Researcher: The binder covers a patch of helix and loop on an SCP2 domain-containing protein from Chloroflexota.

The target sequence is MPFYKNDEQIYTVMDVLIARLRNEKPNPVDALSSSHMNVRITLSDPAAQITFQGKKRPVNVIYGLSDGRATLEISMTADQMHLILLDKYSIKKGFTSGELKVRGPVWKAMSFAEIFAKGREHYPQVLKDQGLAYA

The starting design, a 67-residue minibinder, is MMTEKEKKYAEARAEFLEQAEAQEEEFIRRIESGENPEEALKEYEEFKREVKEILDMFEEVRKELEQ

Structure prediction before any mutation:
């Protein structure tokens, strides 16, 4: 059932995805700095954590545990993130139904939502390049 | 009695409203302070539009739960 076997697989896919996003013009990863937020995605099944350090440029992306508290924290299963990046699950509906937990100033999430929107454009090809089947 | 889905919805909505009210108070304080009032007002109007969009989505979910 779970698409990802472990956190290393998640980090490999996300690192490739982020690299592709950094090549966009404009760069949506660095655009997060205009929000002046650190954003953390905490995943379960499997457990993983991705932190975008969006208070300065270039925006650093940390895979795994990082110090401190993020400005915006988003908790979901790894399968939920997978479906979001395949455009099969709405973050806003997930939040308003209570299926996704978001801590922090949700109304400031517009810059971060742009990363997901741009990520959706690349994610299927990234999966294919990594030899991962998807539904 | 509330279902599990109804409880999760109610908690999400309550948390959102609490945070939005606190942020609205912060905007009012910034506007009353007089520092950069045009920027503060612009940000406040954007905040209100985003809050309304989110509240409309909460209403959509509420209607789905009643079915």
């Amino acid at each position: 059932m779970p698409f990802y076997k472990n956190d290393e697989q998640i980090y490999t896919v996300m690192d490739v995805l982020i690299a592709r996003l950094r090549n966009e013009k404009p760069n949506p990863v660095d655009a997060l700095s205009s929000s002046h937020m650190n954003v953390r995605i905490t995943l379960s099944d499997p457990a993983a954590q991705i932190t975008f350090q969006g208070k300065k440029r270039p925006v650093n992306v940390i895979y795994g545990l990082s110090d401190g508290r993020a400005t915006l924290e988003i908790s979901m299963t790894a399968d939920q993130m997978h479906l979001i990046l395949l455009d099969k699950y709405s973050i806003k509906k997930g939040f308003t139904s209570g299926e996704l937990k978001v801590r922090g100033p949700v109304w400031k999430a517009m810059s971060f939502a742009e990363i997901f929107a741009k990520g959706r454009e690349h994610y299927p090809q990234v999966l294919k390049d990594q030899g991962l089947a998807y539904a | 009695m509330m279902t599990e889905k109804e409880k999760k919805y109610a908690e999400a909505r309550a948390e959102f409203l609490e945070q939005a009210e606190a942020q609205e108070e912060e905007f009012i304080r910034r506007i009353e302070s007089g520092e950069n009032p045009e920027e503060a007002l612009k940000e406040y109007e954007e905040f209100k539009r985003e809050v309304k969009e989110i509240l409309d989505m909460f209403e959509e979910v509420r209607k789905e739960l009643e079915q």

How do they meet?

Modeller: The binder's Phe16 and Phe58 rest on the target's Phe95, while its Gln19, Gln23 and Phe47 gather around target Trp107. Binder Met57, Phe58 and Val61 cover target Thr96, and binder Glu64 forms a salt bridge with target Lys93. All structures and binding changes here are computed, with none measured in a lab.

Researcher: If I change the binder's Ala12 to Leu and Phe58 to Leu, does binding go down?

Modeller: Yes, predicted binding drops sharply, and the mutant has no reliable placement. Ala12, in the first helix, grazes target Phe95 and Gly98; Phe58, in the second, covers Phe95 and Thr96. Leucine could crowd the first site or underfill the second.

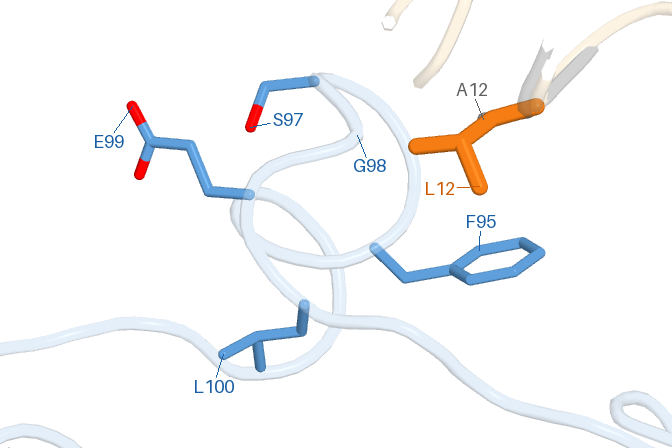
Ala12 to Leu is overlaid on the earlier pose near target Phe95 and Gly98, with the old side chain gray, the new one orange and target residues blue. These views use one predicted model apiece and draw its polar contacts as dashes; a bond that most other predictions lack is treated as absent in the text.

Researcher: What is the net effect of Phe47 to Leu with Glu53 to Met?

Modeller: A large predicted loss, again without a dependable pose. Both sit in the second helix, where Glu53 has no lasting target contact and Phe47 leans on target Trp107. Losing that ring-to-ring packing is a plausible cause.

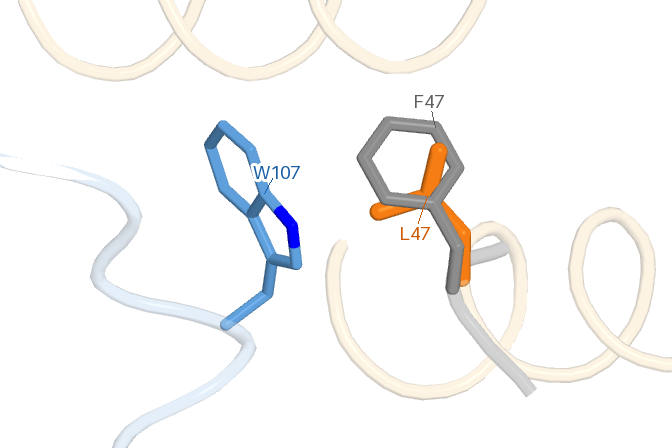
Phe47 to Leu is overlaid on the earlier pose beside target Trp107.

Researcher: Would Glu35 to Ile with Val61 to Met improve our design?

Modeller: Yes, a large predicted improvement, and this mutant becomes the current lead. Position 35, in the binder's loop, stays clear of the target. Val61 touches target Thr96 and Ser97, and the longer, flexible methionine reaches Lys93 as well. That may explain the gain, though the pairing leaves the credit uncertain.

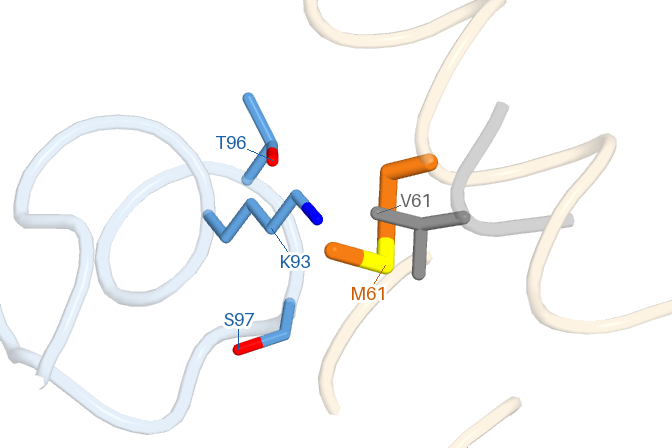
Val61 to Met is shown with target Lys93, Thr96 and Ser97.

Researcher: Is the mutant with Ile54 to Val and Phe58 to Val a better binder than the current lead?

Modeller: No, it is predicted to be much poorer. Position 54, in the second helix, keeps target Trp107 but trades Val106 for Met110, while Val58 loses Phe95. Binder Met61 also lets go of Thr96. Binder Phe16 and Val51 gain Trp107, and Glu53 forms a salt bridge with Lys92, but these apparently cannot compensate for the smaller side chains.

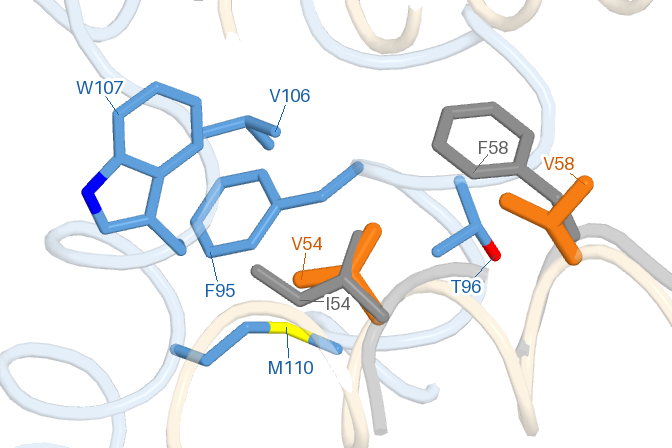
Ile54 to Val and Phe58 to Val are shown with target Phe95, Thr96, Val106, Trp107 and Met110.

Researcher: With Phe47 to Asn and Phe58 to Leu, does binding fall?

Modeller: Yes, steeply in the prediction, which finds no convincing arrangement. The binder gives up one ring against target Trp107 and another against Phe95 and Thr96. Small, polar asparagine seems especially ill suited to covering a tryptophan.

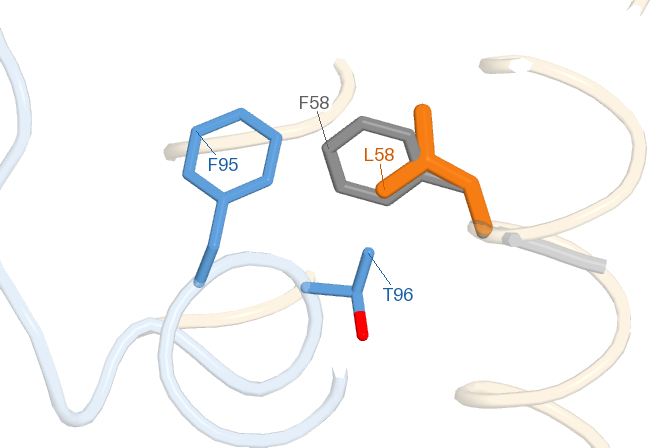
Phe58 to Leu is overlaid on the earlier pose beside target Phe95 and Thr96.

Researcher: What does Gln19 to Ser with Met61 to Asn do overall?

Modeller: It brings a large computed loss. Gln19, in the first helix, lies against target Gly104 and Trp107, which serine scarcely reaches. Asn61 still touches Thr96 and Ser97, and hydrogen bonds to Thr96 and the backbones of Lys93 and Thr96. Such bonds must displace water, so they may not repay the lost packing.

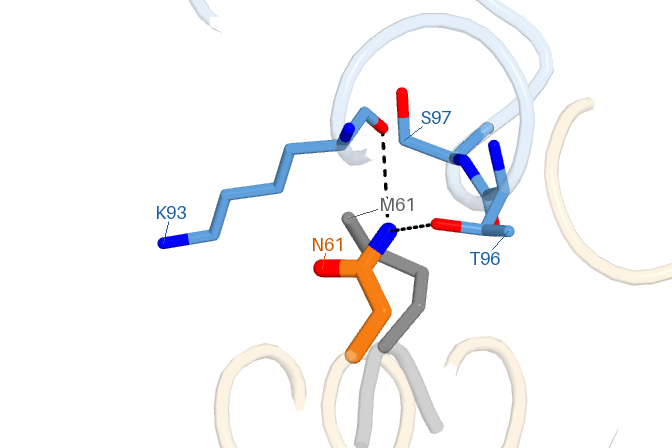
Met61 to Asn is shown with target Lys93, Thr96 and Ser97.

Researcher: Would swapping in Ala12 to Leu and Met57 to Ser be an improvement?

Modeller: No, a major setback is predicted. Leu12 only skims target Phe95 through Gly98, much as alanine does, and Ser57 retains methionine's contact with Lys92. However, binder Tyr9 loses the backbone hydrogen bond it makes to target Ser97 in the current lead, perhaps because leucine nudges the first helix away.

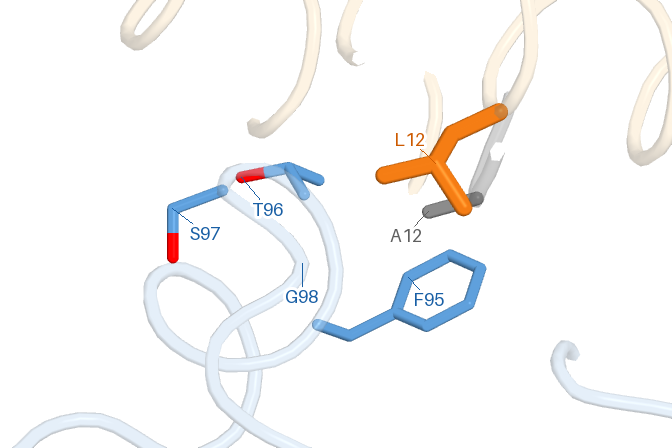
Ala12 to Leu is shown with target Phe95, Thr96, Ser97 and Gly98.

Researcher: Does the version with Gln19 to Met and Met61 to Arg bind better?

Modeller: No, it is expected to bind far less well. Met19 adds target Val106 to Gly104 and Trp107, but Arg61 keeps only Thr96, and the Tyr9 backbone bond disappears. A positive charge may sit uneasily near target Lys93.

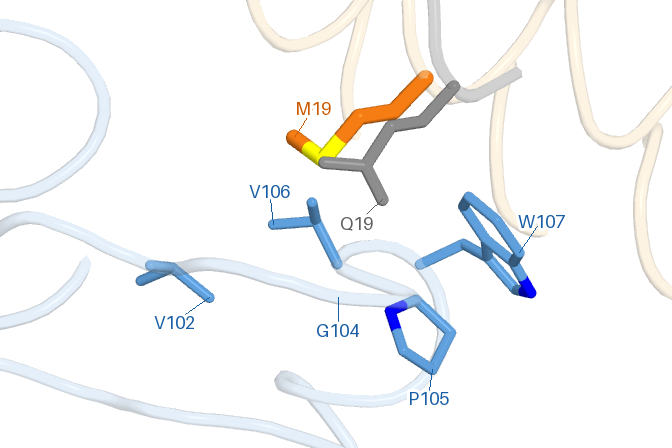
Gln19 to Met is shown with target Val102 and Gly104 through Trp107.

Researcher: If I introduce Gln19 to Leu and Ile54 to Val, does binding weaken?

Modeller: Yes, greatly by prediction, and the binder's placement becomes uncertain. Gln19 and Ile54 both meet target Trp107, along with Gly104 and Val106 respectively. Leucine lacks glutamine's polar tip and valine is shorter than isoleucine, so either could spoil the fit.

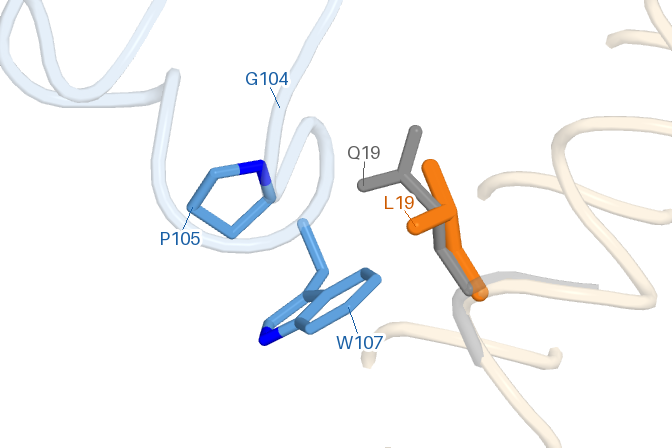
Gln19 to Leu is overlaid on the earlier pose near target Gly104, Pro105 and Trp107.

Researcher: What is the net result of Lys8 to Ala with Ala20 to Ser?

Modeller: A predicted loss. In the first helix, Lys8 lies across target Gly98, whereas alanine only brushes Ser97 and Gly98. Position 20 grazes Trp107 either way. Lysine's long chain may supply useful cover over the glycine.

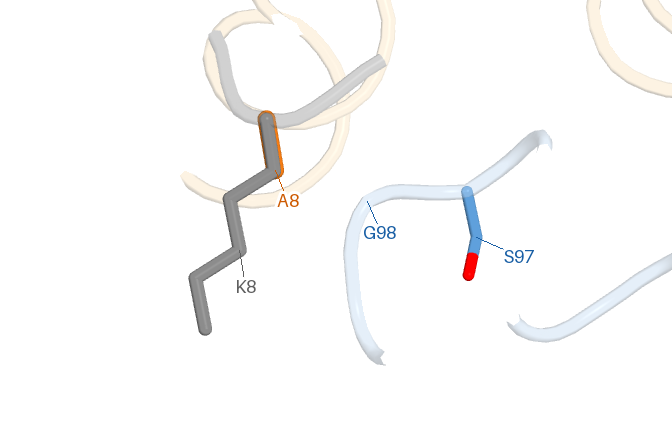
Lys8 to Ala is shown with target Ser97 and Gly98.

Researcher: Would Ala20 to Ser with Glu50 to Phe improve on the current lead?

Modeller: No, the prediction is a large step back. Ser20 loses its faint touch on target Trp107. In the second helix, Glu50 hardly meets Trp107, while phenylalanine presses on both it and Val106. Binder Ile54 loses those same two residues, suggesting that the ring displaces a useful neighbour.

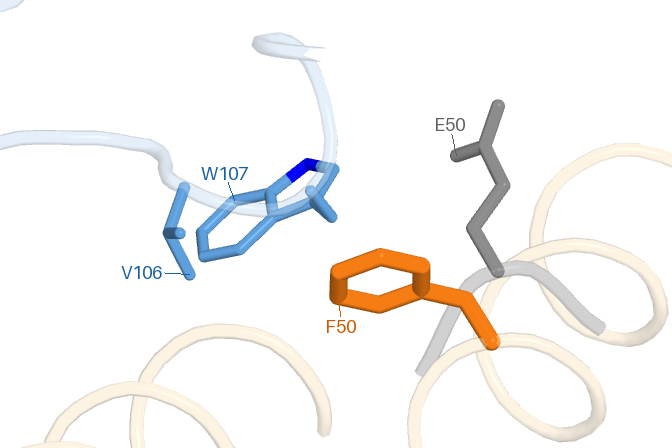
Glu50 to Phe is shown with target Val106 and Trp107.

Researcher: Is the mutant carrying Lys8 to Thr and Gln23 to Arg the better binder?

Modeller: No, it is modelled as far poorer, with no trustworthy pose. Threonine may be too short to replace lysine over target Gly98, and arginine brings bulk and charge to where Gln23, in the first helix, meets Trp107.

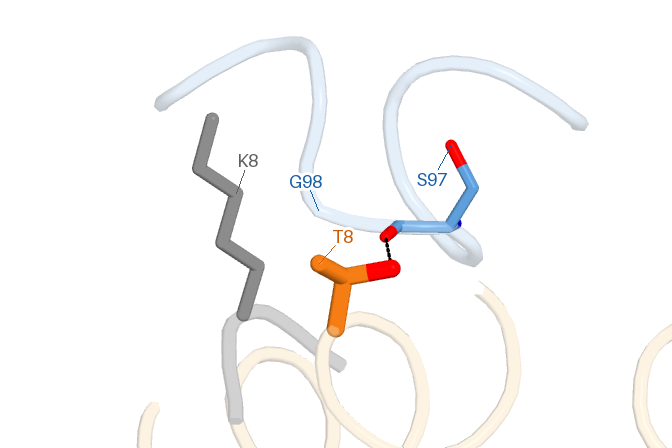
Lys8 to Thr is shown with target Ser97 and Gly98.

Researcher: Does binding drop with Lys8 to Tyr and Phe58 to Leu?

Modeller: Yes, the predicted drop is large, and no clear docking emerges. Lysine's contact with target Gly98 and phenylalanine's with Phe95 and Thr96 are both at stake. Leu58 recurs in mutants that lose their pose, which casts suspicion on it without clearing tyrosine.

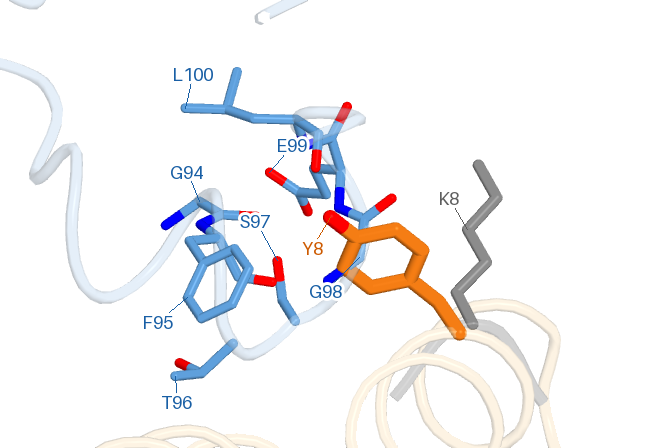
Lys8 to Tyr is overlaid on the earlier pose beside target Gly94 through Leu100.

Researcher: What is the combined effect of Met57 to His and Met61 to Glu?

Modeller: A net loss in predicted binding. His57 still rests on target Lys92. Glu61 keeps Thr96 and Ser97, and replaces packing on Lys93 with a salt bridge. An exposed charge pair may be worth less than methionine's nonpolar cover, though histidine could share the blame.

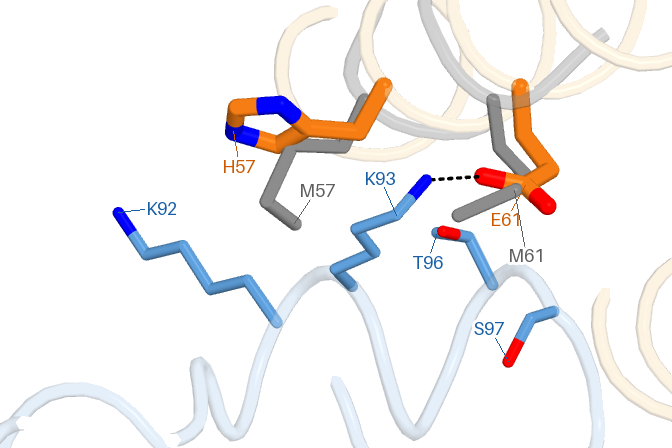
Met61 to Glu and Met57 to His are shown with target Lys92, Lys93, Thr96 and Ser97.

Researcher: Would switching to Glu50 to Gln plus Met61 to Arg help?

Modeller: No, it is a predicted setback. Gln50 settles more fully on target Trp107, and here Arg61 keeps all of methionine's partners: Lys93, Thr96 and Ser97. Yet the Tyr9 backbone bond is missing, as in the other Arg61 mutant, so arginine may disturb this edge of the interface.

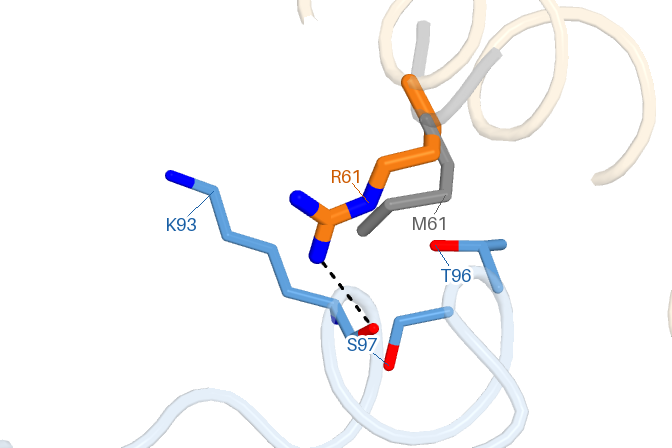
Met61 to Arg is shown with target Lys93, Thr96 and Ser97.

Researcher: Is the version with Lys5 to Ile and Phe58 to Ile a stronger binder?

Modeller: No, it is predicted to be much weaker and lacks a settled pose. Lys5, early in the first helix, only grazes target Ser97. The likelier problem is that branched isoleucine cannot reproduce the flat face Phe58 offers Phe95 and Thr96.

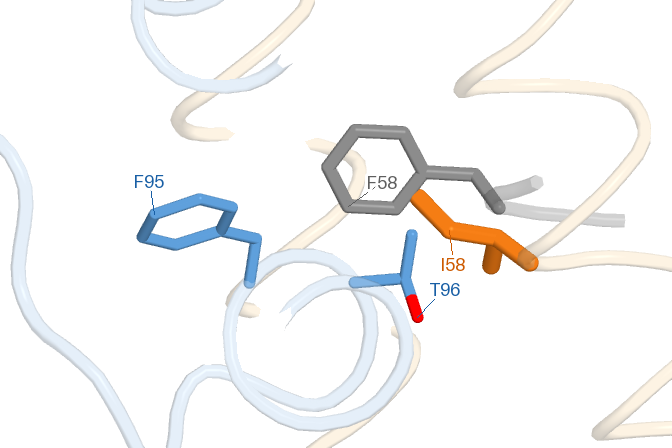
Phe58 to Ile is overlaid on the earlier pose beside target Phe95 and Thr96.

Researcher: If I introduce Phe27 to Asp and Glu53 to Ile, does binding go down?

Modeller: No, predicted binding goes up, and this mutant becomes the current lead. Neither position 27, in the first helix, nor 53, in the second, holds a target contact before or after. Binder Met57 regains target Thr96, hinting at a small shift, but the contacts don't otherwise explain the gain.

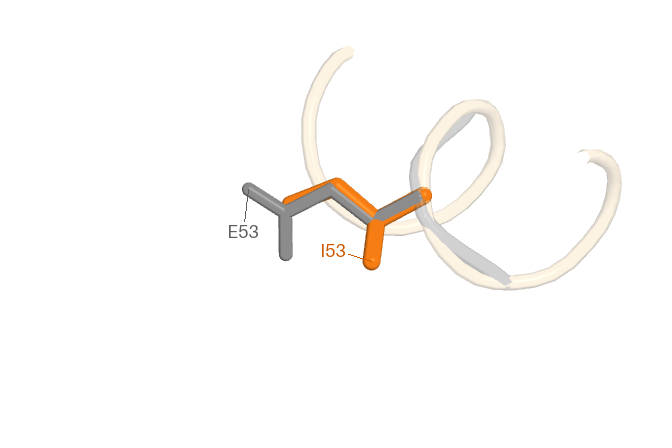
Glu53 to Ile is shown, with no target residue near enough to draw.

Researcher: Which design comes out best overall?

Modeller: That one, carrying Phe27 to Asp, Glu35 to Ile, Glu53 to Ile and Val61 to Met. It is predicted to bind far better than the start, with a confidently modelled interface.

Its sequence is MMTEKEKKYAEARAEFLEQAEAQEEEDIRRIESGINPEEALKEYEEFKREVKIILDMFEEMRKELEQ

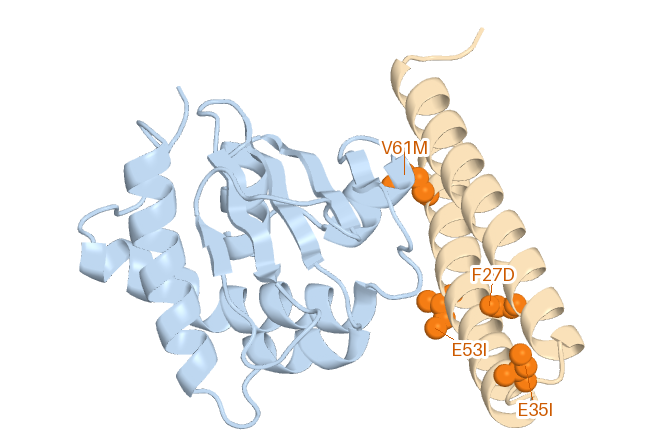
The final complex has the target in pale blue, the binder in pale orange and the side chains that differ from the start as orange spheres.

Researcher: What does this target want from a binder?

Modeller: Because the substitutions come in pairs, single-position preferences are inferences. The predictions favor nonpolar cover for two aromatic sites. Target Phe95 takes the binder's Phe16 and Phe58. Target Trp107 takes Phe47 and Ile54, flanked by Gln23, Glu50 and Gln19, which also hydrogen bonds to the target's Gly104 backbone.

Along target Lys92, Lys93, Thr96 and Ser97, they favor flexible methionines at binder positions 57 and 61, with Glu64 pairing with Lys93. Binder Lys8 covers target Gly98, and Tyr9 keeps its backbone bond to Ser97.

They disfavor shrinking Phe47, Ile54 or Phe58, replacing Lys8 or Gln19, adding bulk at 12 or 50, and putting polar or charged side chains at 61, even ones that make new hydrogen bonds or a salt bridge.